# Designing a minibinder against PemK

The target was the growth inhibitor PemK from Halomonas.

Target sequence: MTLEPGDIVLIPFPYTDLTSHKRRPVVLLGAPDERGDFLCLAITSRQQHTQAVALDPSHMQQGQLPKPSWVRTGKVYTLNESLVAKHFGRLTETALRQVHSDFCMRMGCRR

Starting minibinder sequence: MNPENYEPVVESITRKDSMNMYLVEFYIRRKSDPSGKPVKRSRFYYPFIQIGELEEQLEEYKVILLN

Folding the sequences together gives this model.
């Protein structure tokens, strides 16, 4: 499977909130590089007050999130495609642009 | 694996101005054998404006990679 910006995948991820889940959805900000590394942001069902973009059904091009969710735009991760357990869905291009814009506003991107 | 028995060690930090990020390269070693063979090597991009949180981020990557 070829990963693209806006794809949502499940990866192993640390939890701090007592849930038993070992996997968390992340959304790709860019395609994997030649080493298979990609930039991504975590998606959580815990309500976020800052540094996040809320997701609703209109933001999903493919797949559905079963709970109200937020993309955490204040903390970026580099992960490898070999960690991907499952393809979960994809954001619409409009939603991805909103996520990217919020991320860049916080991180100081000039692109 | 028990993550408490391991620690991350930074090998290099490279400035990537075009991305407004550092490229951090690191490895994971056993606390009980710090001169032994590294368990894992990895790298990540890290925003310039968050450099004060680097230690916490390294711990998160350790847990992810040892899972």
């Amino acid at each position: 499977m070829t990963l693209e910006p806006g794809d949502i995948v499940l990866i192993p991820f640390p939890y701090t909130d007592l849930t038993s889940h070992k996997r968390r959805p992340v959304v790709l900000l860019g395609a994997p590089d030649e080493r298979g590394d990609f930039l991504c942001l975590a998606i959580t069902s815990r309500q976020q007050h800052t540094q996040a973009v809320a997701l609703d059904p209109s933001h999903m091009q493919q797949g559905q999130l079963p709970k109200p969710s937020w993309v955490r735009t204040g903390k970026v991760y580099t992960l490898n495609e070999s960690l991907v357990a499952k393809h979960f869905g994809r954001l619409t291009e409009t939603a991805l642009r909103q996520v990217h814009s919020d991320f860049c506003m916080r991180m100081g991107c000039r692109r | 694996m028990n993550p408490e028995n391991y620690e991350p060690v930074v090998e290099s930090i490279t400035r990537k101005d075009s991305m407004n990020m550092y490229l951090v390269e690191f490895y994971i070693r056993r606390k009980s054998d710090p001169s032994g063979k590294p368990v894992k090597r990895s790298r990540f991009y890290y925003p310039f404006i968050q450099i004060g949180e680097l230690e916490e981020q390294l711990e998160e990557y350790k847990v992810i990679l040892l899972n």

Every structure and binding outcome here was computed, and none was measured in an experiment.

## Round 1: Y45→H and Q57→E

We begin with the binder's Y45, a strand residue that rested against target L39 and made a backbone hydrogen bond to T78, and its Q57, a helix residue lying against target Y77. Changed together, they scored below the starting design, which remained our baseline, the best design so far.

H45 kept the old contacts and added a hydrogen bond to T78, while E57 traded Y77 for a salt bridge with target K75. The new polar contacts apparently did not repay what was given up, though we cannot tell which change was responsible.

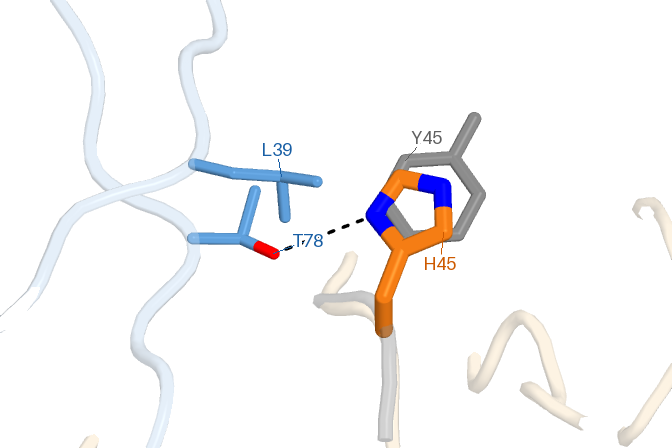
Y45→H is shown near target L39 and T78, with the old side chain in gray, the new one in orange and target residues in blue. Dashes in these pictures mark polar contacts in a single prediction; the text goes by what most predictions agree on, which may be fewer bonds.

## Round 2: R43→Q and Q57→D

The binder's strand residue R43 formed salt bridges with target D33 and D37 and lay against the like-charged R35; its Q57 touched target Y77. The predicted effect of replacing both was negative.

The variant could not be placed reliably on the target, so there were no trustworthy contacts to explain the result.

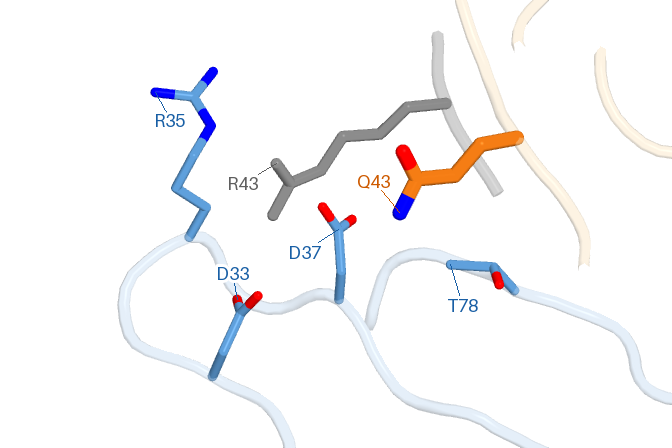
R43→Q is shown with target D33, R35, D37 and T78.

## Round 3: I49→K and N67→T

Next came two binder loop residues: I49, which leaned on target M107, and the terminal N67, which only grazed target P12. This pair was predicted to strengthen binding greatly, and both changes entered the baseline.

K49 still lay against M107, as lysine's long hydrocarbon stem allows, and T67 met target P14. Elsewhere, binder Q50 and Q57 settled against target K75, and Q57 gained a hydrogen bond to the backbone of target V76, although binder R43 lost its bridge to D37. A closer fit around K75 and V76 may explain the gain, but neither change can be credited alone.

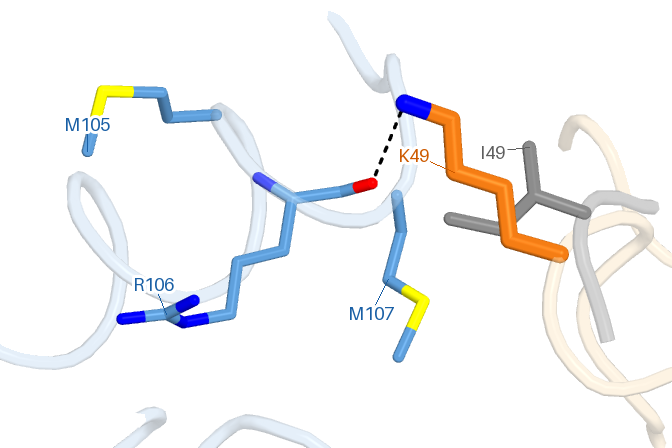
I49→K is shown with target M105, R106 and M107.

## Round 4: S18→E

The binder's S18 sat in a loop, with no lasting contact with the target. With glutamate there, the design scored above the baseline and took its place.

E18 only brushed target R110. Attraction between their opposite charges is plausible, but so faint a contact does not establish the reason.

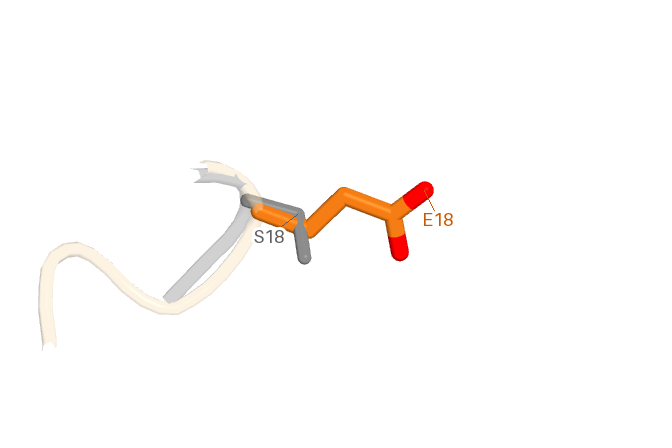
S18→E is shown alone, with no target residue near enough to be drawn.

## Round 5: R43→K

By now the binder's R43 lay against target R35, positive charge beside positive charge. You might expect lysine to be an interchangeable substitute. It was predicted to weaken binding and was not kept.

K43 gained a salt bridge with target D37 but left R35. Perhaps arginine's flat guanidinium group, which can stack on another arginine despite the charge, was worth more than that bridge.

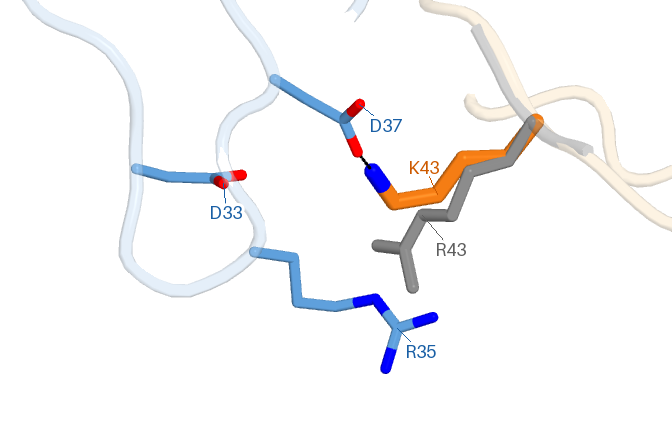
R43→K is shown with target D33, R35 and D37.

## Round 6: Q50→Y

In the baseline, the binder's loop residue Q50 lay against target K75 and M107 and hydrogen-bonded to the backbone of V76. Tyrosine here had a strongly negative predicted effect.

The ring touched target G74 and M107 but gave up K75 and the hydrogen bond. Binder K49 also came away from M107, and binder Q57 exchanged its packing on K75 for a hydrogen bond. The site seems to suit a flexible amide that can reach the target's backbone.

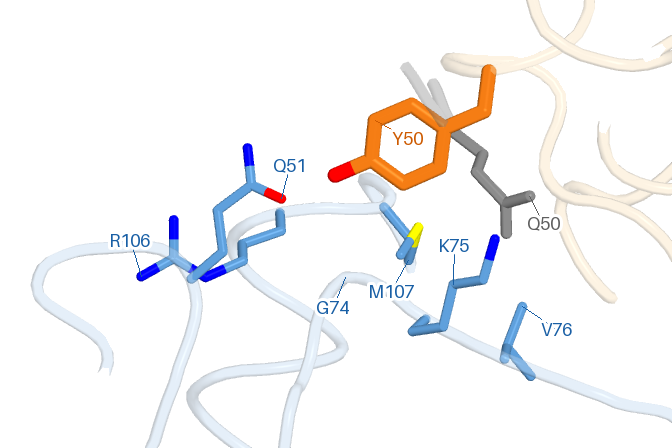
Q50→Y is shown with target G74, K75, V76 and M107 among the neighboring residues.

## Round 7: E60→Y

On the binder's helix, E60 formed a salt bridge with target K75 and both touched and hydrogen-bonded to target Y77. The tyrosine variant scored far below the baseline.

Y60 lay against target F13 and Y77, with neither polar interaction left. Binder F44 and I64 picked up contacts, while binder Y61 lost Y77 and I64 lost F13. Extra nonpolar contact probably could not replace a carboxylate that served both K75 and Y77.

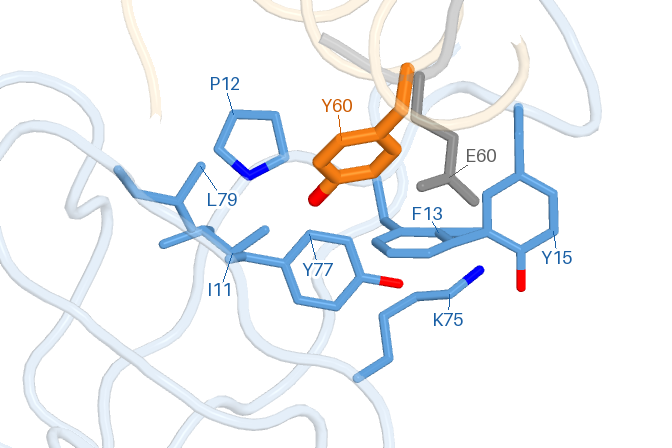
E60→Y is shown with its target surroundings, including F13, K75 and Y77.

## Round 8: E60→D and Y61→H

Here both side chains became smaller. Binder E60 engaged target K75 and Y77, and its helix neighbor Y61 rested on Y77 and hydrogen-bonded to the backbone of target T78. The pair was predicted to destabilize the complex substantially.

H61 preserved the tyrosine's contacts. D60 held Y77 but lost K75, which paired with binder E56 instead. Binder Q50 lost its bond to target V76, and binder Q57 left Y77. Aspartate may be too short for this site, although the histidine could also have contributed.

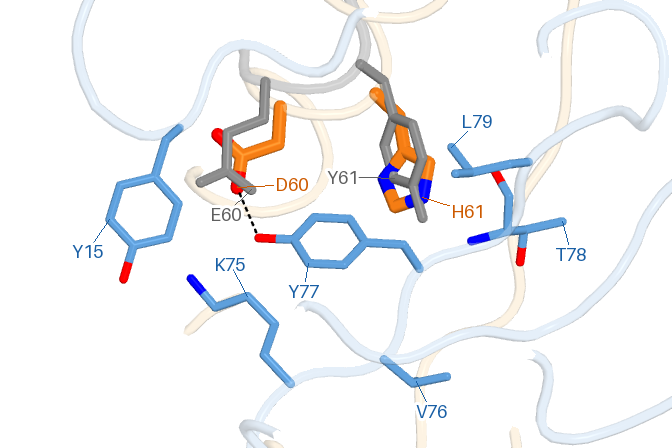
E60→D and Y61→H are shown with nearby target residues, including K75, Y77 and T78.

## Round 9: Y45→E

We return to binder Y45, with its ring against target L39 and its backbone bonded to T78. Glutamate was predicted to weaken binding sharply.

Both contacts survived, but binder Q50 shifted its hydrogen bond from target V76 to G74, and Q50 and Q57 both stopped packing against target K75. A charged group is probably a poor partner for leucine, so keeping a contact need not mean keeping its quality.

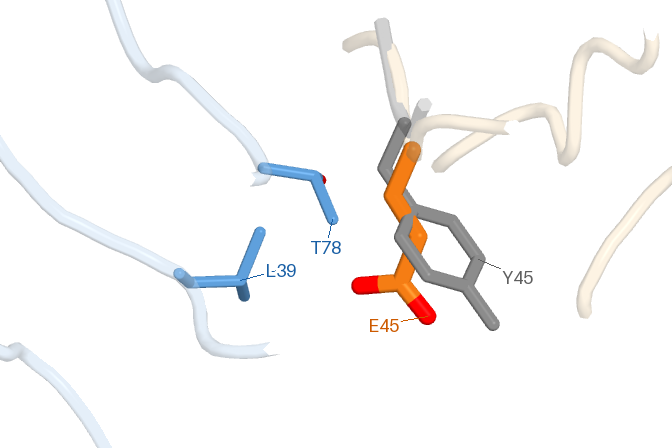
Y45→E is shown with target L39 and T78.

## Round 10: E60→P

This round put proline in place of binder E60, the helix residue that held target K75 and Y77. The predicted effect was large and negative.

P60 merely skimmed target P14 and L18. Binder Q50 again moved from target V76 to G74, and it and Q57 lost K75, while binder I64 gained P14. As with tyrosine, losing the carboxylate is a likely cause, and proline may also have strained the helix.

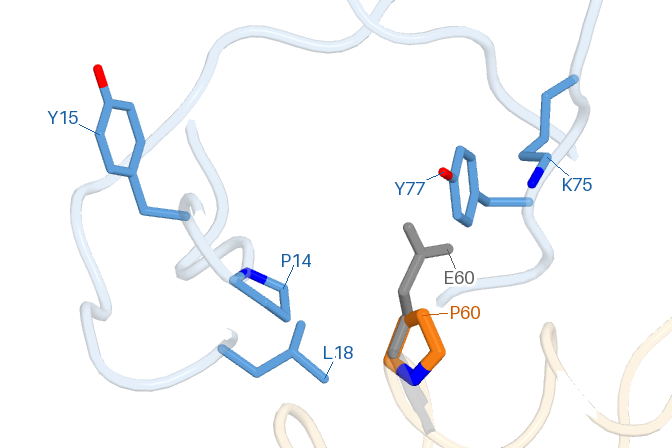
E60→P is shown with target P14, Y15, L18, K75 and Y77.

## Round 11: R43→K and Q50→L

Binder R43 lay against target R35, while binder Q50 touched target K75 and M107 and bonded to the V76 backbone. With lysine and leucine in their places, the design fell far below the baseline.

K43 bridged to target D33 and D37, but L50 retained only M107. Binder Y45 also left target L39, and binder K49 and Q57 formed new hydrogen bonds. Since R43→K alone had done less harm, leucine probably added to the loss, its side chain being unable to hydrogen-bond.

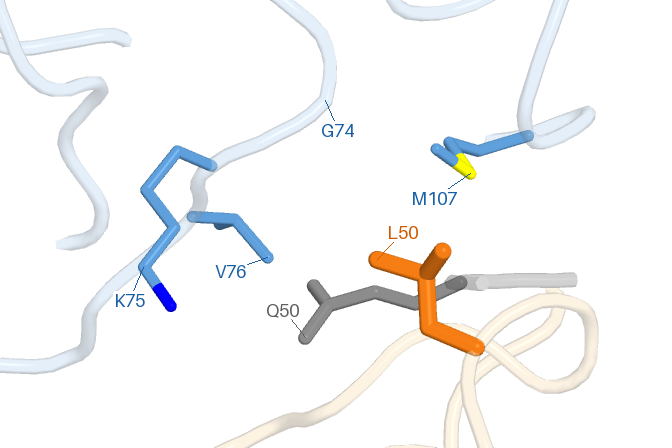
Q50→L is shown with target G74, K75, V76 and M107.

## Round 12: Y45→W

What about a larger ring at binder position 45, where tyrosine met target L39 and bonded through its backbone to T78? The predicted effect was essentially neutral, and the baseline kept tyrosine.

W45 made the same contacts. Set beside glutamate and the paired histidine change, this suggests that a large aromatic face suits L39, with no evident reward for going beyond tyrosine.

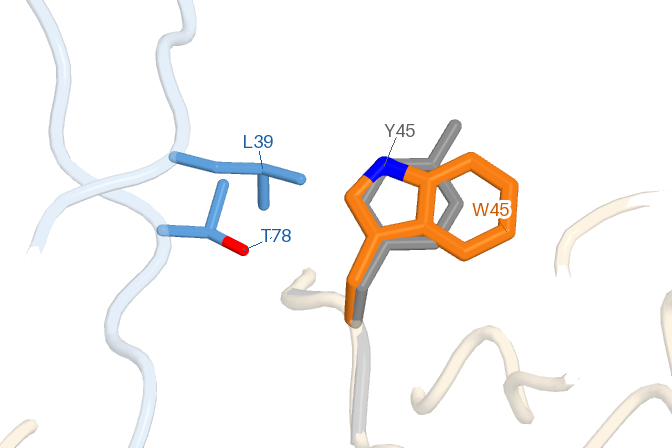
Y45→W is shown with target L39 and T78.

## Round 13: N20→G and Y61→N

The binder's strand residue N20 touched target G108 and hydrogen-bonded to its backbone, while binder Y61 engaged target Y77 and the T78 backbone. Together, the replacements were predicted to destabilize the complex severely.

G20 scarcely reached target M107, and N61 scarcely reached T78. Binder Q57 also lost its hold on target K75, V76 and Y77, though binder T67 gained target P12. Trimming both side chains probably removed support at separate sites, in shares we cannot separate.

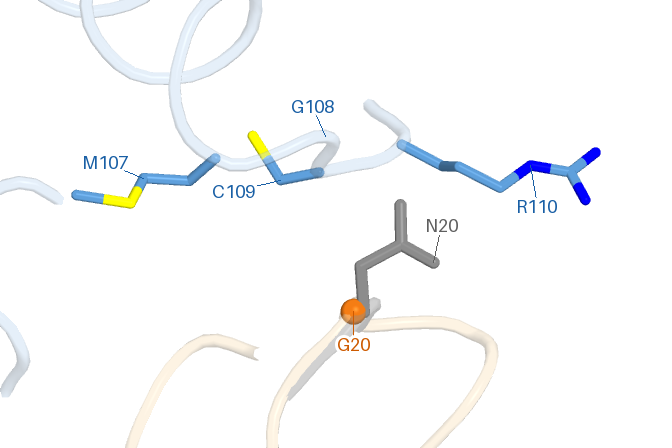
N20→G is shown with target M107, G108, C109 and R110.

## Round 14: E18→Q and I64→M

Binder E18 was just within reach of target R110, and binder I64, on the helix, nestled against target F13 and L79. The double variant scored below the baseline.

Q18 still grazed R110. M64 kept F13 and L79 and added target P14, while binder E53 and E56 gained contacts with target K75. These contacts do not explain the decline; the lost charge at 18 and methionine's greater flexibility are both candidates.

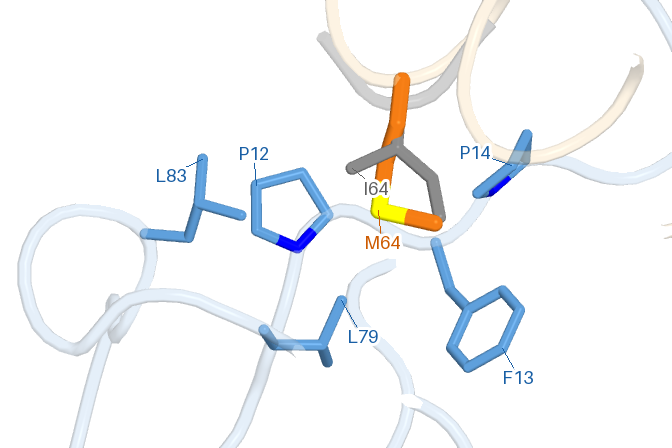
I64→M is shown with target P12, F13, P14, L79 and L83.

## Round 15: Q57→K

The binder's Q57 lay across target K75 and Y77 and hydrogen-bonded to the V76 backbone. Lysine there was predicted to weaken binding greatly.

No dependable bound arrangement emerged. Repulsion from K75 is conceivable, but the acidic replacements, each in a pair, had not helped either. A need for glutamine's neutral amide would fit all these results.

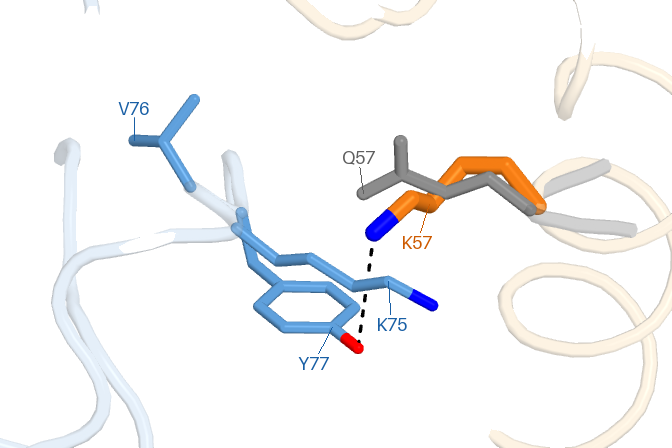
Q57→K is shown with target K75, V76 and Y77.

## Round 16: R43→W and Q50→W

Tryptophan now replaced both binder R43, beside target R35, and binder Q50, which engaged target K75, V76 and M107. The predicted effect was negative.

W43 lay against target D37 and T78, and W50 spread over target G74, V76, F103, R106 and M107. Binder M21 gained M107 too. That broad coverage may have partly compensated, but position 50 had once more lost its backbone hydrogen bond and its contact with K75.

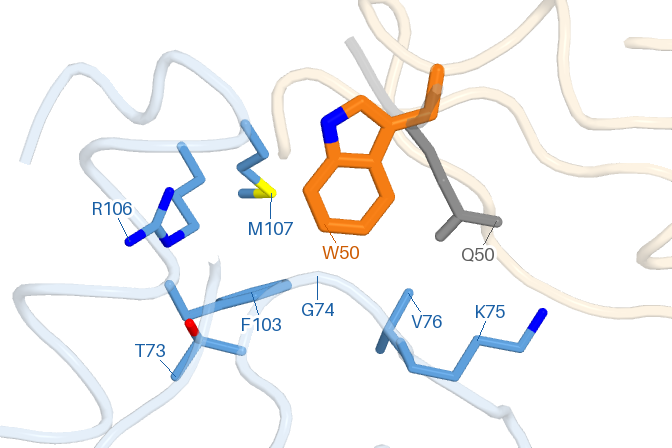
Q50→W is shown with surrounding target residues, including G74, V76, F103, R106 and M107.

## Round 17: Q50→N and Q57→M

Binder Q50 and Q57 each touched target K75 and bonded to the V76 backbone, with Q50 also meeting M107 and Q57 meeting Y77. Changing both left the design scoring far below the baseline.

The binder shifted on the target. N50 hardly reached G74 and M107, and M57 kept K75 and Y77 without the hydrogen bond. Binder E60 stopped packing against Y77, and binder I64 left target F13. Asparagine kept the amide and methionine roughly the length, but these sites may need both properties.

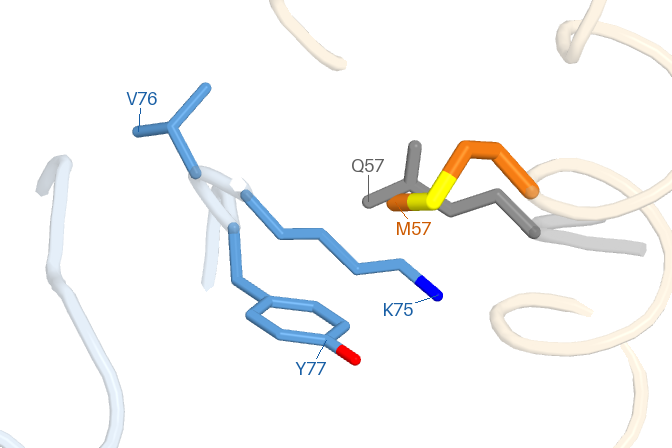
Q57→M is shown with target K75, V76 and Y77.

## Round 18: V63→A

The binder's helix residue V63 rested against target P14. Alanine scored about level with the baseline, so valine stayed.

A63 still touched P14, suggesting that a methyl group was enough at this spot.

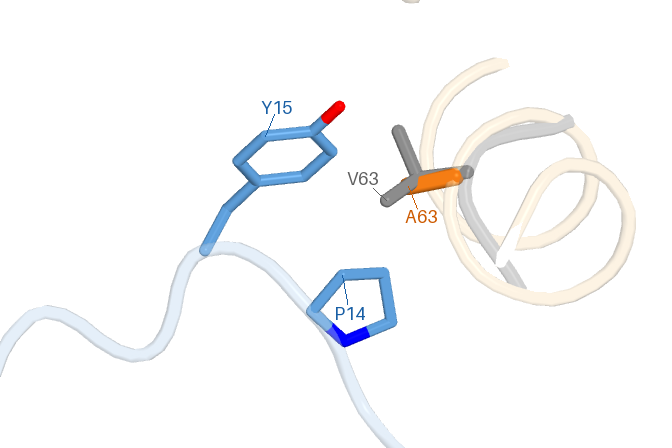
V63→A is shown with target P14 and Y15.

## Round 19: K49→Q and E60→I

Binder K49 lay against target M107, and binder E60 held target K75 and Y77. This combination was predicted to destabilize the complex markedly.

Its position on the target was too uncertain to read contacts from. Losing the glutamate would fit the earlier results at position 60, but the part played by K49→Q remains unknown.

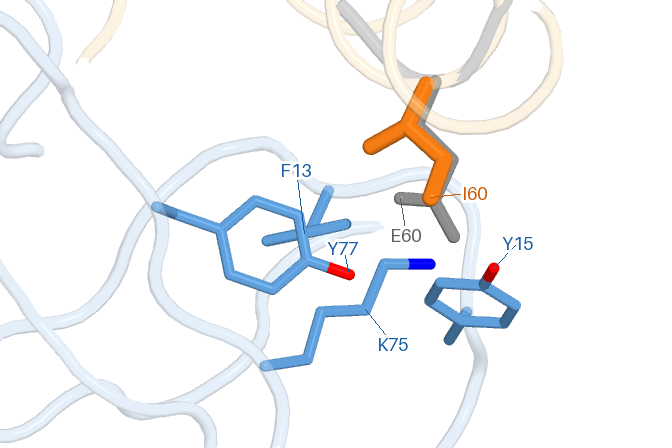
E60→I is shown with target F13, Y15, K75 and Y77, with the variant laid onto the baseline's pose.

## What PemK wants from a binder

The best design overall came from round 4 and carried I49→K, N67→T and S18→E. It scored far above the starting design, and its interface was predicted with confidence.

Final sequence: MNPENYEPVVESITRKDEMNMYLVEFYIRRKSDPSGKPVKRSRFYYPFKQIGELEEQLEEYKVILLT

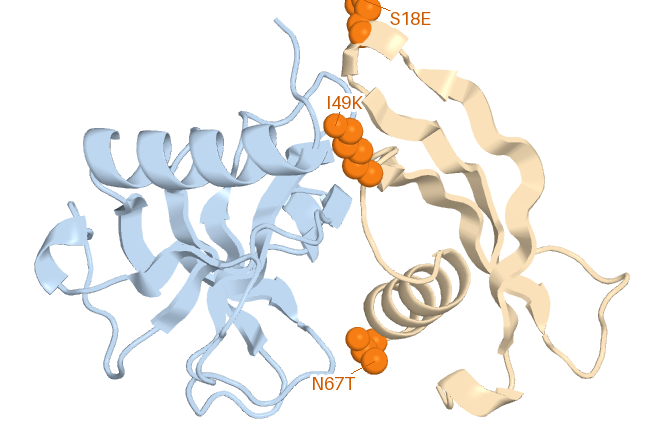
The whole final complex is shown with the target in pale blue, the binder in pale orange and the side chains that differ from the start as orange spheres.

Above all, the predictions favored a precise polar fit to the target's stretch from K75 to T78. That meant glutamines at binder positions 50 and 57 to reach the V76 backbone, and glutamate at 60 to engage K75 and Y77. Tyrosine at 61 rested on Y77 and bonded to the T78 backbone, though it was only changed in pairs.

Around that center, the predictions favored tyrosine or tryptophan at binder position 45 against target L39, and arginine at 43 beside target R35. Binder I64 covered target F13 and L79, N20 bonded to target G108, and position 63 accepted valine or alanine against target P14. Binder M21 and P47, never varied, supplied nonpolar contact with target F103, V76 and M107. Glutamate at 18 helped for uncertain reasons, and K49 and T67 were supported as a pair.

The predictions argued against an acid at binder position 45, lysine at 43 or 57, and tyrosine or proline at 60. They also disfavored trading the hydrogen bond at 50 for bulk. On this target, an added salt bridge or a broader contact repeatedly failed to make up for the interactions it displaced.